# Nanobody substitutions against an archaeal ACT domain protein

The target was an ACT domain-containing protein from a Micrarchaeota archaeon, possibly just one domain of it. Its binding site spanned a helix bearing Arg60, Arg61, Ile64 and Lys65, a loop containing Pro67, and a strand from Lys70 to Ser74.Target sequence: MDKVRKEKELVVVSENKVGVLHEISYRLSKAGINIDSIFAYVSDWEAVFRLVTTDHDTARRELIKIPYIKSIDSKEIVVIRMEDKPGSLANLMERLRRLNVDIETTYIIYRDGKYTDVALQPSEISADALLNLLKNNLK

Starting nanobody: EVQLVESGGGLVQTGDSLRLSCAASGSNIDKDAVAWFRQAPGKQRELVARVDDDGDISYADFAKVRFTISRDTAKQTVYLQMSSLRPEDTAVYYCAVMGDERTYWGQGTQVTVSS

Structure prediction before any mutation:
């Protein structure tokens, strides 16, 4: 498994109402799609869900059927695998600081006691540019 | 470039019917999901009707009986037929095309229903 890779993230914007997350999870379950990671928050009267799933394109097609979904965008993100121990995230963030890379969004996708996978969405550079920077600076 | 232009709005009376049109250019409305949304003053933009990628239609509860979404792929136009209009239907109505990567919006057309 590559230490640094690109993934696709769905950014789903909906009405802010009770039951949206249940409907999202139910629809994906019915389609046989696992949610690898989810980050949800409320902004400006709206609920926003950031999802990494096992089948990005099918997930998009299923979720667009939900009546109170306002938009569904696809974003490229960078996922980096690192040792699952204290200080690993701090070391990664220090490298990004030295490279003058600003991160808009970050969250943990996976942990197993040996490794942790962290999702990174840069604020000003492309996912491809971030991927190349990390690959060149992991040694 | 995707461009969406809504038309057909105006001032009508309670009980009237009205048909909204959305002319789409730079998109493929026979493949992409298409929808009508509305936004009343002080309220969130809310779905009225959608035709999804599979051609299945969904309506908001308030629209299920009174409104019909349709499309004419030859004209690249999406329609919303509204009947039995009520004052609470007063809003700016927006057309949307939900492409593979991003959702595109028109500028909206005002519908005002007087009592």
């Amino acid at each position: 498994m590559d230490k640094v890779r690109k993934e696709k993230e769905l950014v789903v914007v909906s009405e802010n109402k009770v039951g949206v997350l249940h409907e999202i999870s139910y629809r994906l379950s019915k389609a046989g799609i696992n949610i690898d990671s989810i980050f949800a928050y409320v902004s400006d009267w709206e609920a926003v869900f950031r999802l990494v799933t096992t089948d990005h394109d099918t997930a998009r097609r299923e979720l667009i059927k939900i009546p109170y979904i306002k938009s569904i965008d696809s974003k490229e993100i960078v996922v980096i695998r690192m040792e699952d121990k204290p200080g690993s995230l701090a070391n990664l963030m220090e490298r990004l600081r030295r490279l003058n890379v600003d991160i808009e969004t970050t969250y943990i996708i996976y942990r197993d006691g040996k490794y942790t996978d962290v999702a990174l969405q840069p604020s000003e550079i492309s996912a491809d540019a971030l991927l190349n920077l990390l690959k060149n600076n992991l040694k | 470039e995707v461009q969406l232009v809504e038309s057909g709005g105006g001032l009508v009376q309670t009980g009237d019917s009205l048909r909204l049109s959305c002319a789409a250019s730079g998109s493929n409305i026979d493949k992409d999901a298409v929808a009508w949304f509305r936004q009343a003053p002080g309220k969130q933009r809310e779905l009225v009707a959608r035709v999804d990628d599979d051609g299945d239609i969904s309506y908001a509860d308030f629209a299920k009986v009174r409104f019909t979404i349709s499309r004419d792929t030859a004209k690249q136009t999406v329609y919303l037929q509204m009947s039995s209009l009520r004052p609470e239907d007063t809003a700016v109505y927006y057309c949307a095309v939900m492409g593979d990567e991003r959702t595109y919006w028109g500028q909206g057309t005002q519908v005002t229903v007087s009592s």

All structures and outcomes were model predictions, and experiments might show otherwise. Residues are numbered sequentially along each chain. Substitutions were made in the binder, always on the best design so far, called the template.

## Trial 1: Asp52→Asn, Ser58→Asn, Asp100→Asn

In CDR2, Asp52 rested against target Lys65 and Ser58 grazed it, while CDR3's Asp100 brushed target Arg60 and Ser74. With these substitutions, the binder's hold was predicted to loosen. No reliable pose emerged. Removing negative charge near a basic helix may have hurt, but no substitution could be singled out.

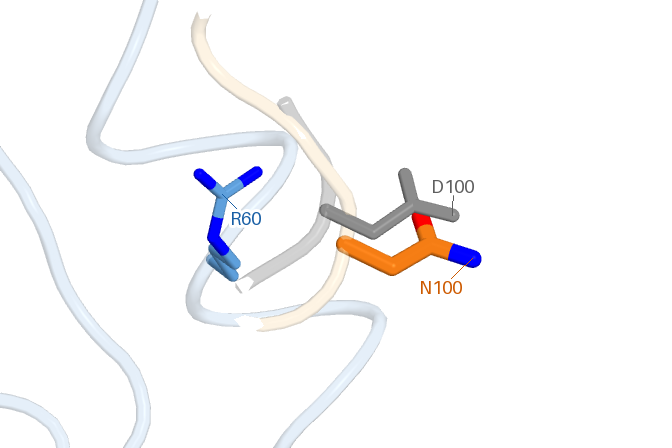
Asp100→Asn near target Arg60, with the old side chain gray, the new one orange and target residues blue. Only one of the repeated predictions is pictured each time, with dashes for its possible hydrogen bonds; only those that persist from model to model count as bonds in the text.

## Trial 2: Ser58→Thr

Ser58 had only grazed target Lys65. Carrying threonine, the binder formed a much stronger modelled interaction and became the template. Thr58 packed against target Pro67, and binder Asp52 and Asp56 gained salt bridges to Lys65. The backbone hydrogen bond with target Ser74 passed from Glu101 to Asp100. The added methyl group probably helped seat CDR2.

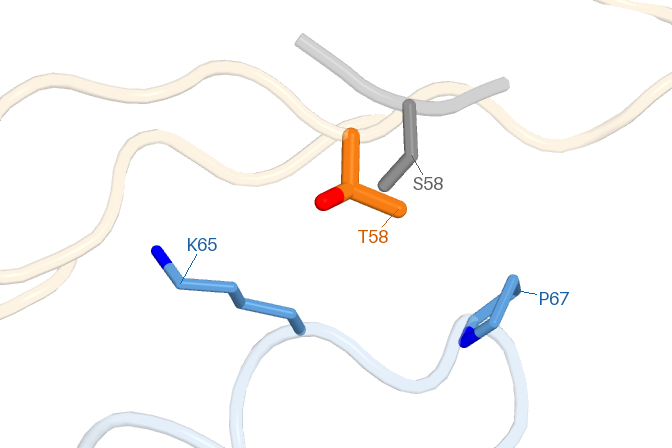
Ser58→Thr with target Lys65 and Pro67.

## Trial 3: Arg102→Lys

Arg102 in CDR3 made slight contact with target Asp73. Relative to the template, which was retained, the lysine variant was predicted to bind about equally. Lys102 was just as peripheral, so either positive side chain seemed to serve.

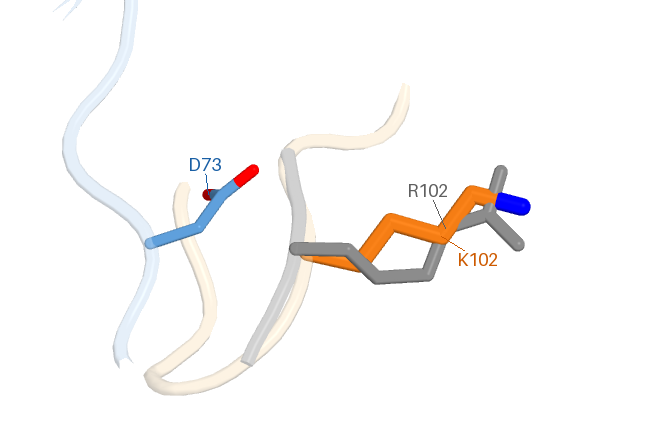
Arg102→Lys beside target Asp73.

## Trial 4: Thr103→Ala

Thr103 in CDR3 lay against target Ser71 and hydrogen-bonded to Asp73 through both backbone and side chain. Introducing alanine sharply lowered predicted binding. The pose became uncertain, plausibly because alanine lacked the hydroxyl and bulk that secured the loop to the strand.

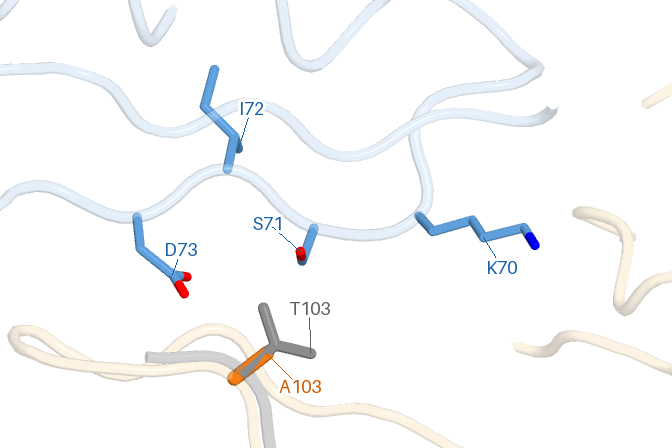
Thr103→Ala, overlaid on the template's pose, with target Lys70 to Asp73.

## Trial 5: Met98→Phe

Met98 in CDR3 packed against target Ile64 and Ser71, and its backbone hydrogen-bonded to Arg60. With phenylalanine in place, the binder appeared in the model to fall far short of the template. Phe98 kept only the Ile64 contact. Although CDR3 gained hydrogen bonds to the strand, binder Arg50 lost its packing on Ile64 and Asp52 its salt bridge. The ring may have shifted the binder without anchoring itself.

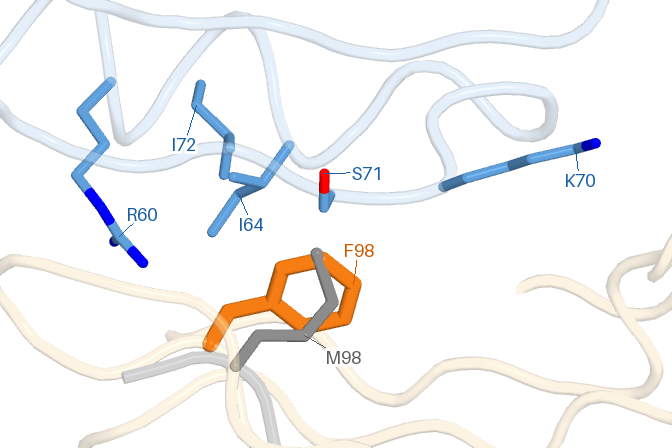
Met98→Phe among target Arg60, Ile64 and Lys70 to Ile72.

## Trial 6: Asp52→Arg, Asp56→Tyr, Gly99→Ile

Both aspartates formed salt bridges with target Lys65, and the backbone of Gly99 in CDR3 bonded to Arg60. With these substitutions, the predicted hold loosened greatly. No dependable pose was found. Replacing Lys65's acidic partners, one with a like charge, was a likely cause, though Ile99 may have contributed.

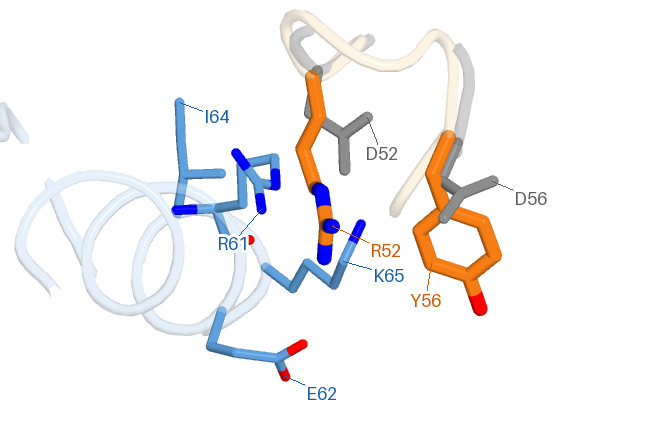
Asp52→Arg and Asp56→Tyr, overlaid on the template's pose, near target Arg61, Glu62, Ile64 and Lys65.

## Trial 7: Arg50→Phe, Thr58→Lys, Thr103→Leu

Arg50 in CDR2 hydrogen-bonded to the target backbone at Ile64, Ile66 and Ile69, while Thr58 met Pro67 and Thr103 held the strand. The variant's computed interaction was far weaker than the template's. Its placement was unresolved. Phenylalanine and leucine side chains cannot donate hydrogen bonds, and lysine added charge near Lys65, so any of the substitutions could have been responsible.

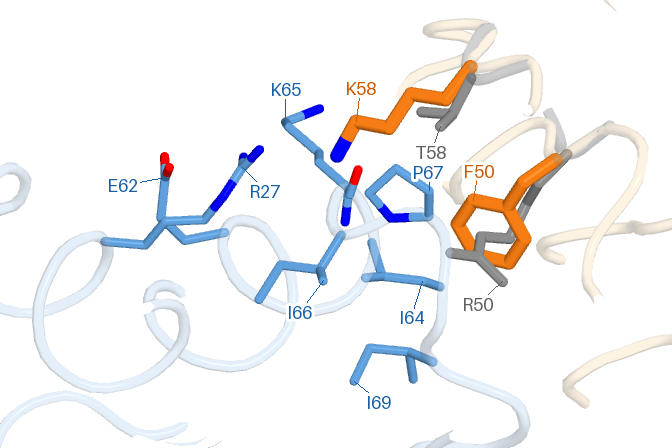
Arg50→Phe and Thr58→Lys, overlaid on the template's pose, near target residues including Ile64 to Pro67 and Ile69.

## Trial 8: Asp52→Gln

Asp52 was paired with target Lys65. Relative to the template, the glutamine variant was expected to bind far worse. Gln52 merely skimmed Arg61, Ile64 and Lys65. Binder Asp53 also lost its salt bridge to Arg60, and Asp54 and Asp56 lost theirs to Lys65, suggesting that Asp52 organized the whole acidic loop.

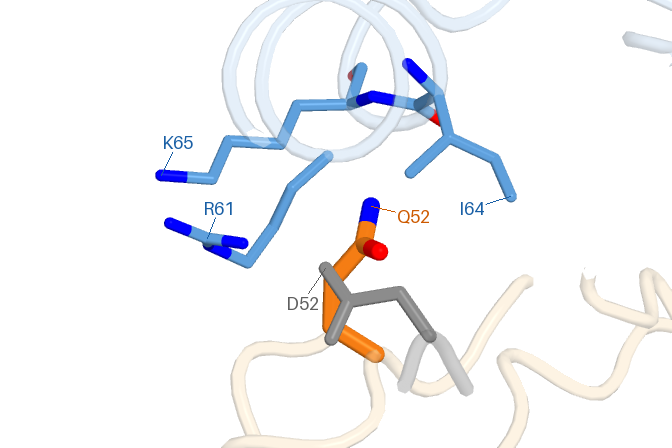
Asp52→Gln with target Arg61, Ile64 and Lys65.

## Trial 9: Asp53→Phe, Gly99→Asp, Arg102→Lys

Asp53 in CDR2 formed a salt bridge with target Arg60, Gly99's backbone bonded to that same arginine, and Arg102 brushed Asp73. Introducing these substitutions raised predicted binding, giving a new template. Phe53 lay against target Arg61 and Ile64, Asp99 preserved the backbone bond, and Lys102 packed on Asp73. Binder Asp54 gained a salt bridge to Arg61, Met98 reached Ile72, and Asp100 replaced Met98 in bonding to Arg60. Nonpolar packing on the helix may have outweighed the lost ion pair, but the credit belonged to the set.

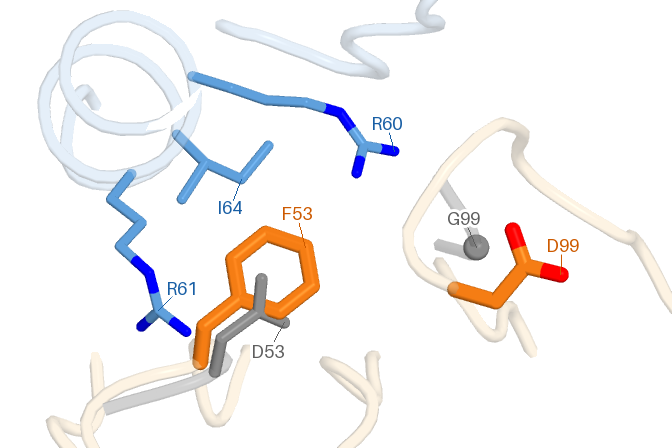
Asp53→Phe and Gly99→Asp with target Arg60, Arg61 and Ile64.

## Trial 10: Glu101→Tyr

In this template, Glu101 of CDR3 made the backbone hydrogen bond with target Ser74. With tyrosine in place, the modelled binder roughly matched the template, which was kept. The bond persisted, presumably because it required no particular side chain.

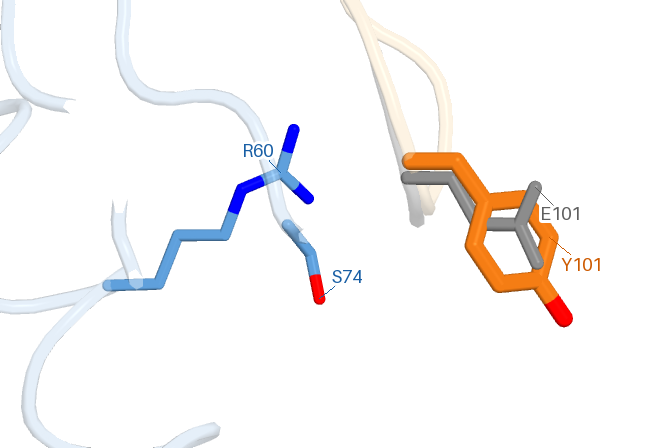
Glu101→Tyr near target Arg60 and Ser74.

## Trial 11: Asp52→Thr, Phe53→Arg, Glu101→Leu

Asp52 paired with target Lys65, Phe53 covered Arg61 and Ile64, and Glu101 bonded to Ser74. With these substitutions, the hold was predicted to slacken markedly. Thr52 only grazed Ile64, Arg53 found no stable partner, and binder Asp54 lost its salt bridges. Leu101 kept the backbone bond, pointing to CDR2 as the likelier source of the loss.

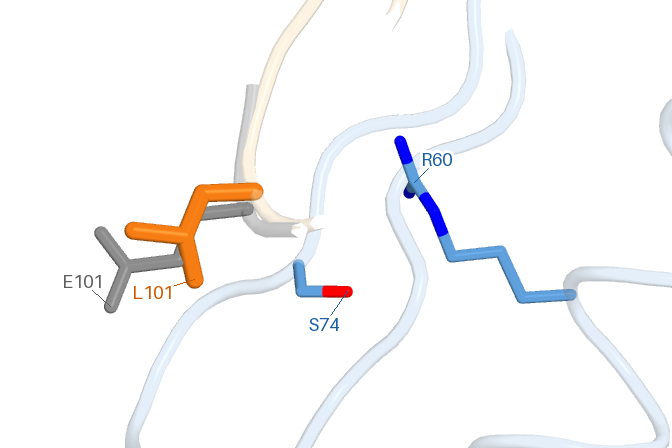
Glu101→Leu near target Arg60 and Ser74.

## Trial 12: Phe53→Ser, Asp54→Ser, Glu101→Lys

Phe53 packed on the target helix, Asp54 in CDR2 bridged to Arg61 and Lys65, and Glu101 bonded to Ser74. Carrying these substitutions, the binder formed a much weaker predicted interaction. No trustworthy pose remained. Lost packing and a more positive charge facing the basic helix could both have mattered.

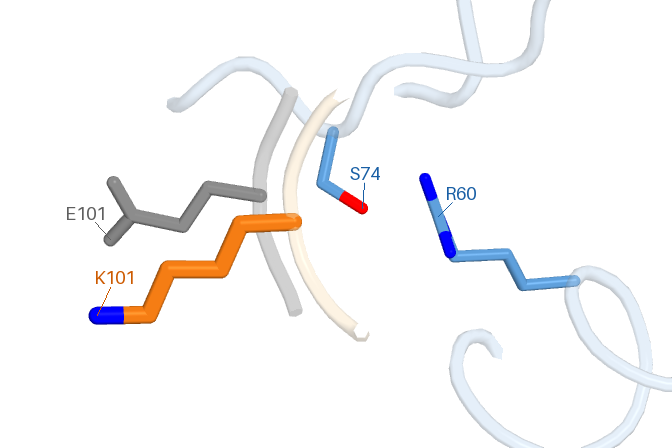
Glu101→Lys near target Arg60 and Ser74.

## Trial 13: Asp52→Gln

Asp52 still paired with target Lys65, now beside Phe53. Relative to this template, the glutamine variant was predicted to bind worse. Gln52 packed against Lys65, but binder Asp54 lost its salt bridge to Arg61, Asp56 its bridge to Lys65, and Arg50 its bond to Ile66. Neutral contact apparently could not replace the charge.

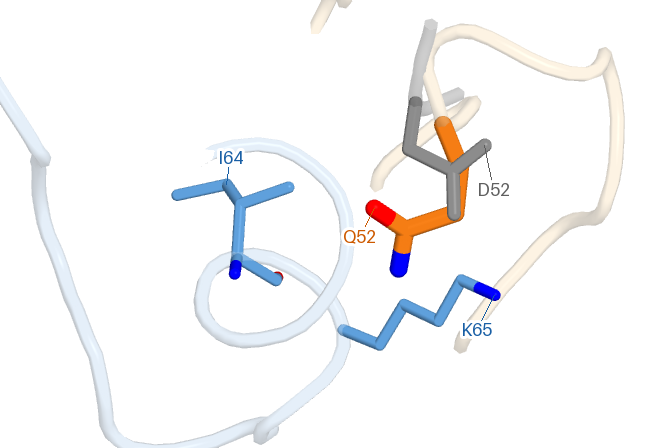
Asp52→Gln with target Ile64 and Lys65.

## Trial 14: Phe53→Arg

Phe53 rested on target Arg61 and Ile64. Introducing arginine alone lowered computed binding steeply. The complex had no reliable pose, probably because a positive side chain now faced target Arg60 and Arg61.

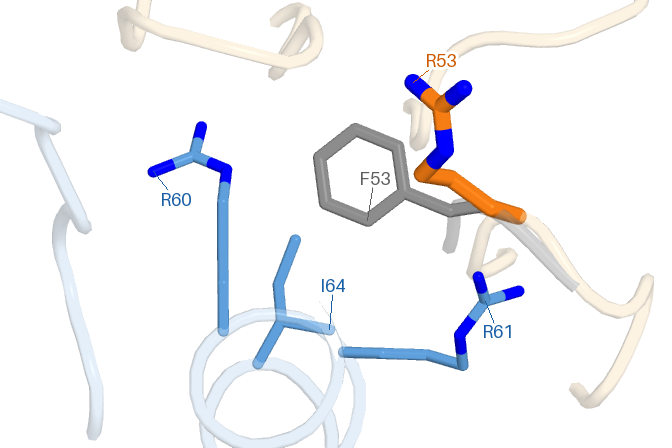
Phe53→Arg with target Arg60, Arg61 and Ile64.

## Trial 15: Met98→Tyr

Met98 now packed against target Ile64 and Ile72. With tyrosine in place, the variant was predicted to outbind the template, and replaced it. Tyr98 kept that packing and hydrogen-bonded to the backbone of Lys70. Binder Lys102 gained a hydrogen bond to Arg60, Thr103 gained one to Ile72, and Trp105 packed on Lys70. The hydroxyl may have supplied the anchor that phenylalanine lacked, although the two rings were tried on different templates.

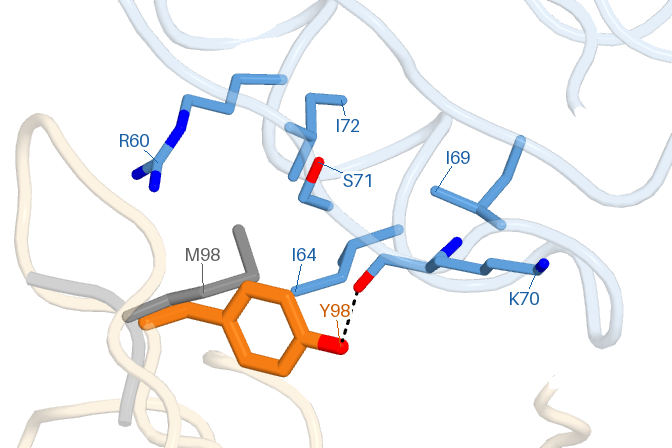
Met98→Tyr among target Arg60, Ile64 and Ile69 to Ile72.

## Trial 16: Arg50→Trp

Arg50 packed on target Ile64 and bonded to the backbone of Ile64, Ile66 and Ile69. With tryptophan, the modelled hold loosened greatly. Trp50 lay against Ile64 and Pro67 without those hydrogen bonds. Binder Asp52 and Asp56 lost their salt bridges, and Tyr98 left Ile72. Bulk evidently could not replace arginine's spread of hydrogen-bond donors.

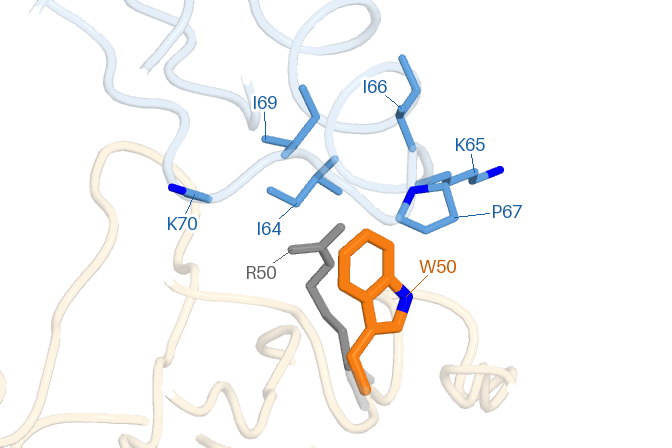
Arg50→Trp with target Ile64 to Pro67, Ile69 and Lys70.

## The final design

The best design came from trial 15 and carried Asp53→Phe, Ser58→Thr, Met98→Tyr, Gly99→Asp and Arg102→Lys. It was predicted to bind far better than the starting nanobody, with a confidently modelled interface.

Final nanobody: EVQLVESGGGLVQTGDSLRLSCAASGSNIDKDAVAWFRQAPGKQRELVARVDFDGDITYADFAKVRFTISRDTAKQTVYLQMSSLRPEDTAVYYCAVYDDEKTYWGQGTQVTVSS

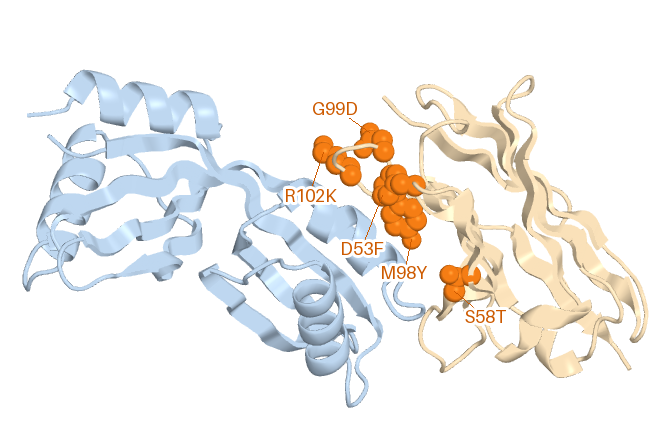
The final complex, with the target pale blue, the binder pale orange and substituted side chains as orange spheres.

## What this target wants from a binder

The predictions favored Arg50 bonding to the target backbone around Ile66, and aspartates at binder positions 52, 54 and 56 surrounding Lys65. They also favored Thr58 against Pro67, Tyr98 against Ile64 and Ile72, and Thr103 bonded to the strand. Phe53 appeared to suit Arg61 and Ile64, although it arrived with other substitutions. Position 101 tolerated tyrosine, and position 102 either arginine or lysine. Framework contacts with target Pro67 and Lys70 completed the site but were never varied.

The predictions argued against neutralizing Asp52, placing positive charge at position 53, replacing Arg50 with an aromatic residue, trimming Thr103 to alanine, or using a ring without a hydroxyl at position 98.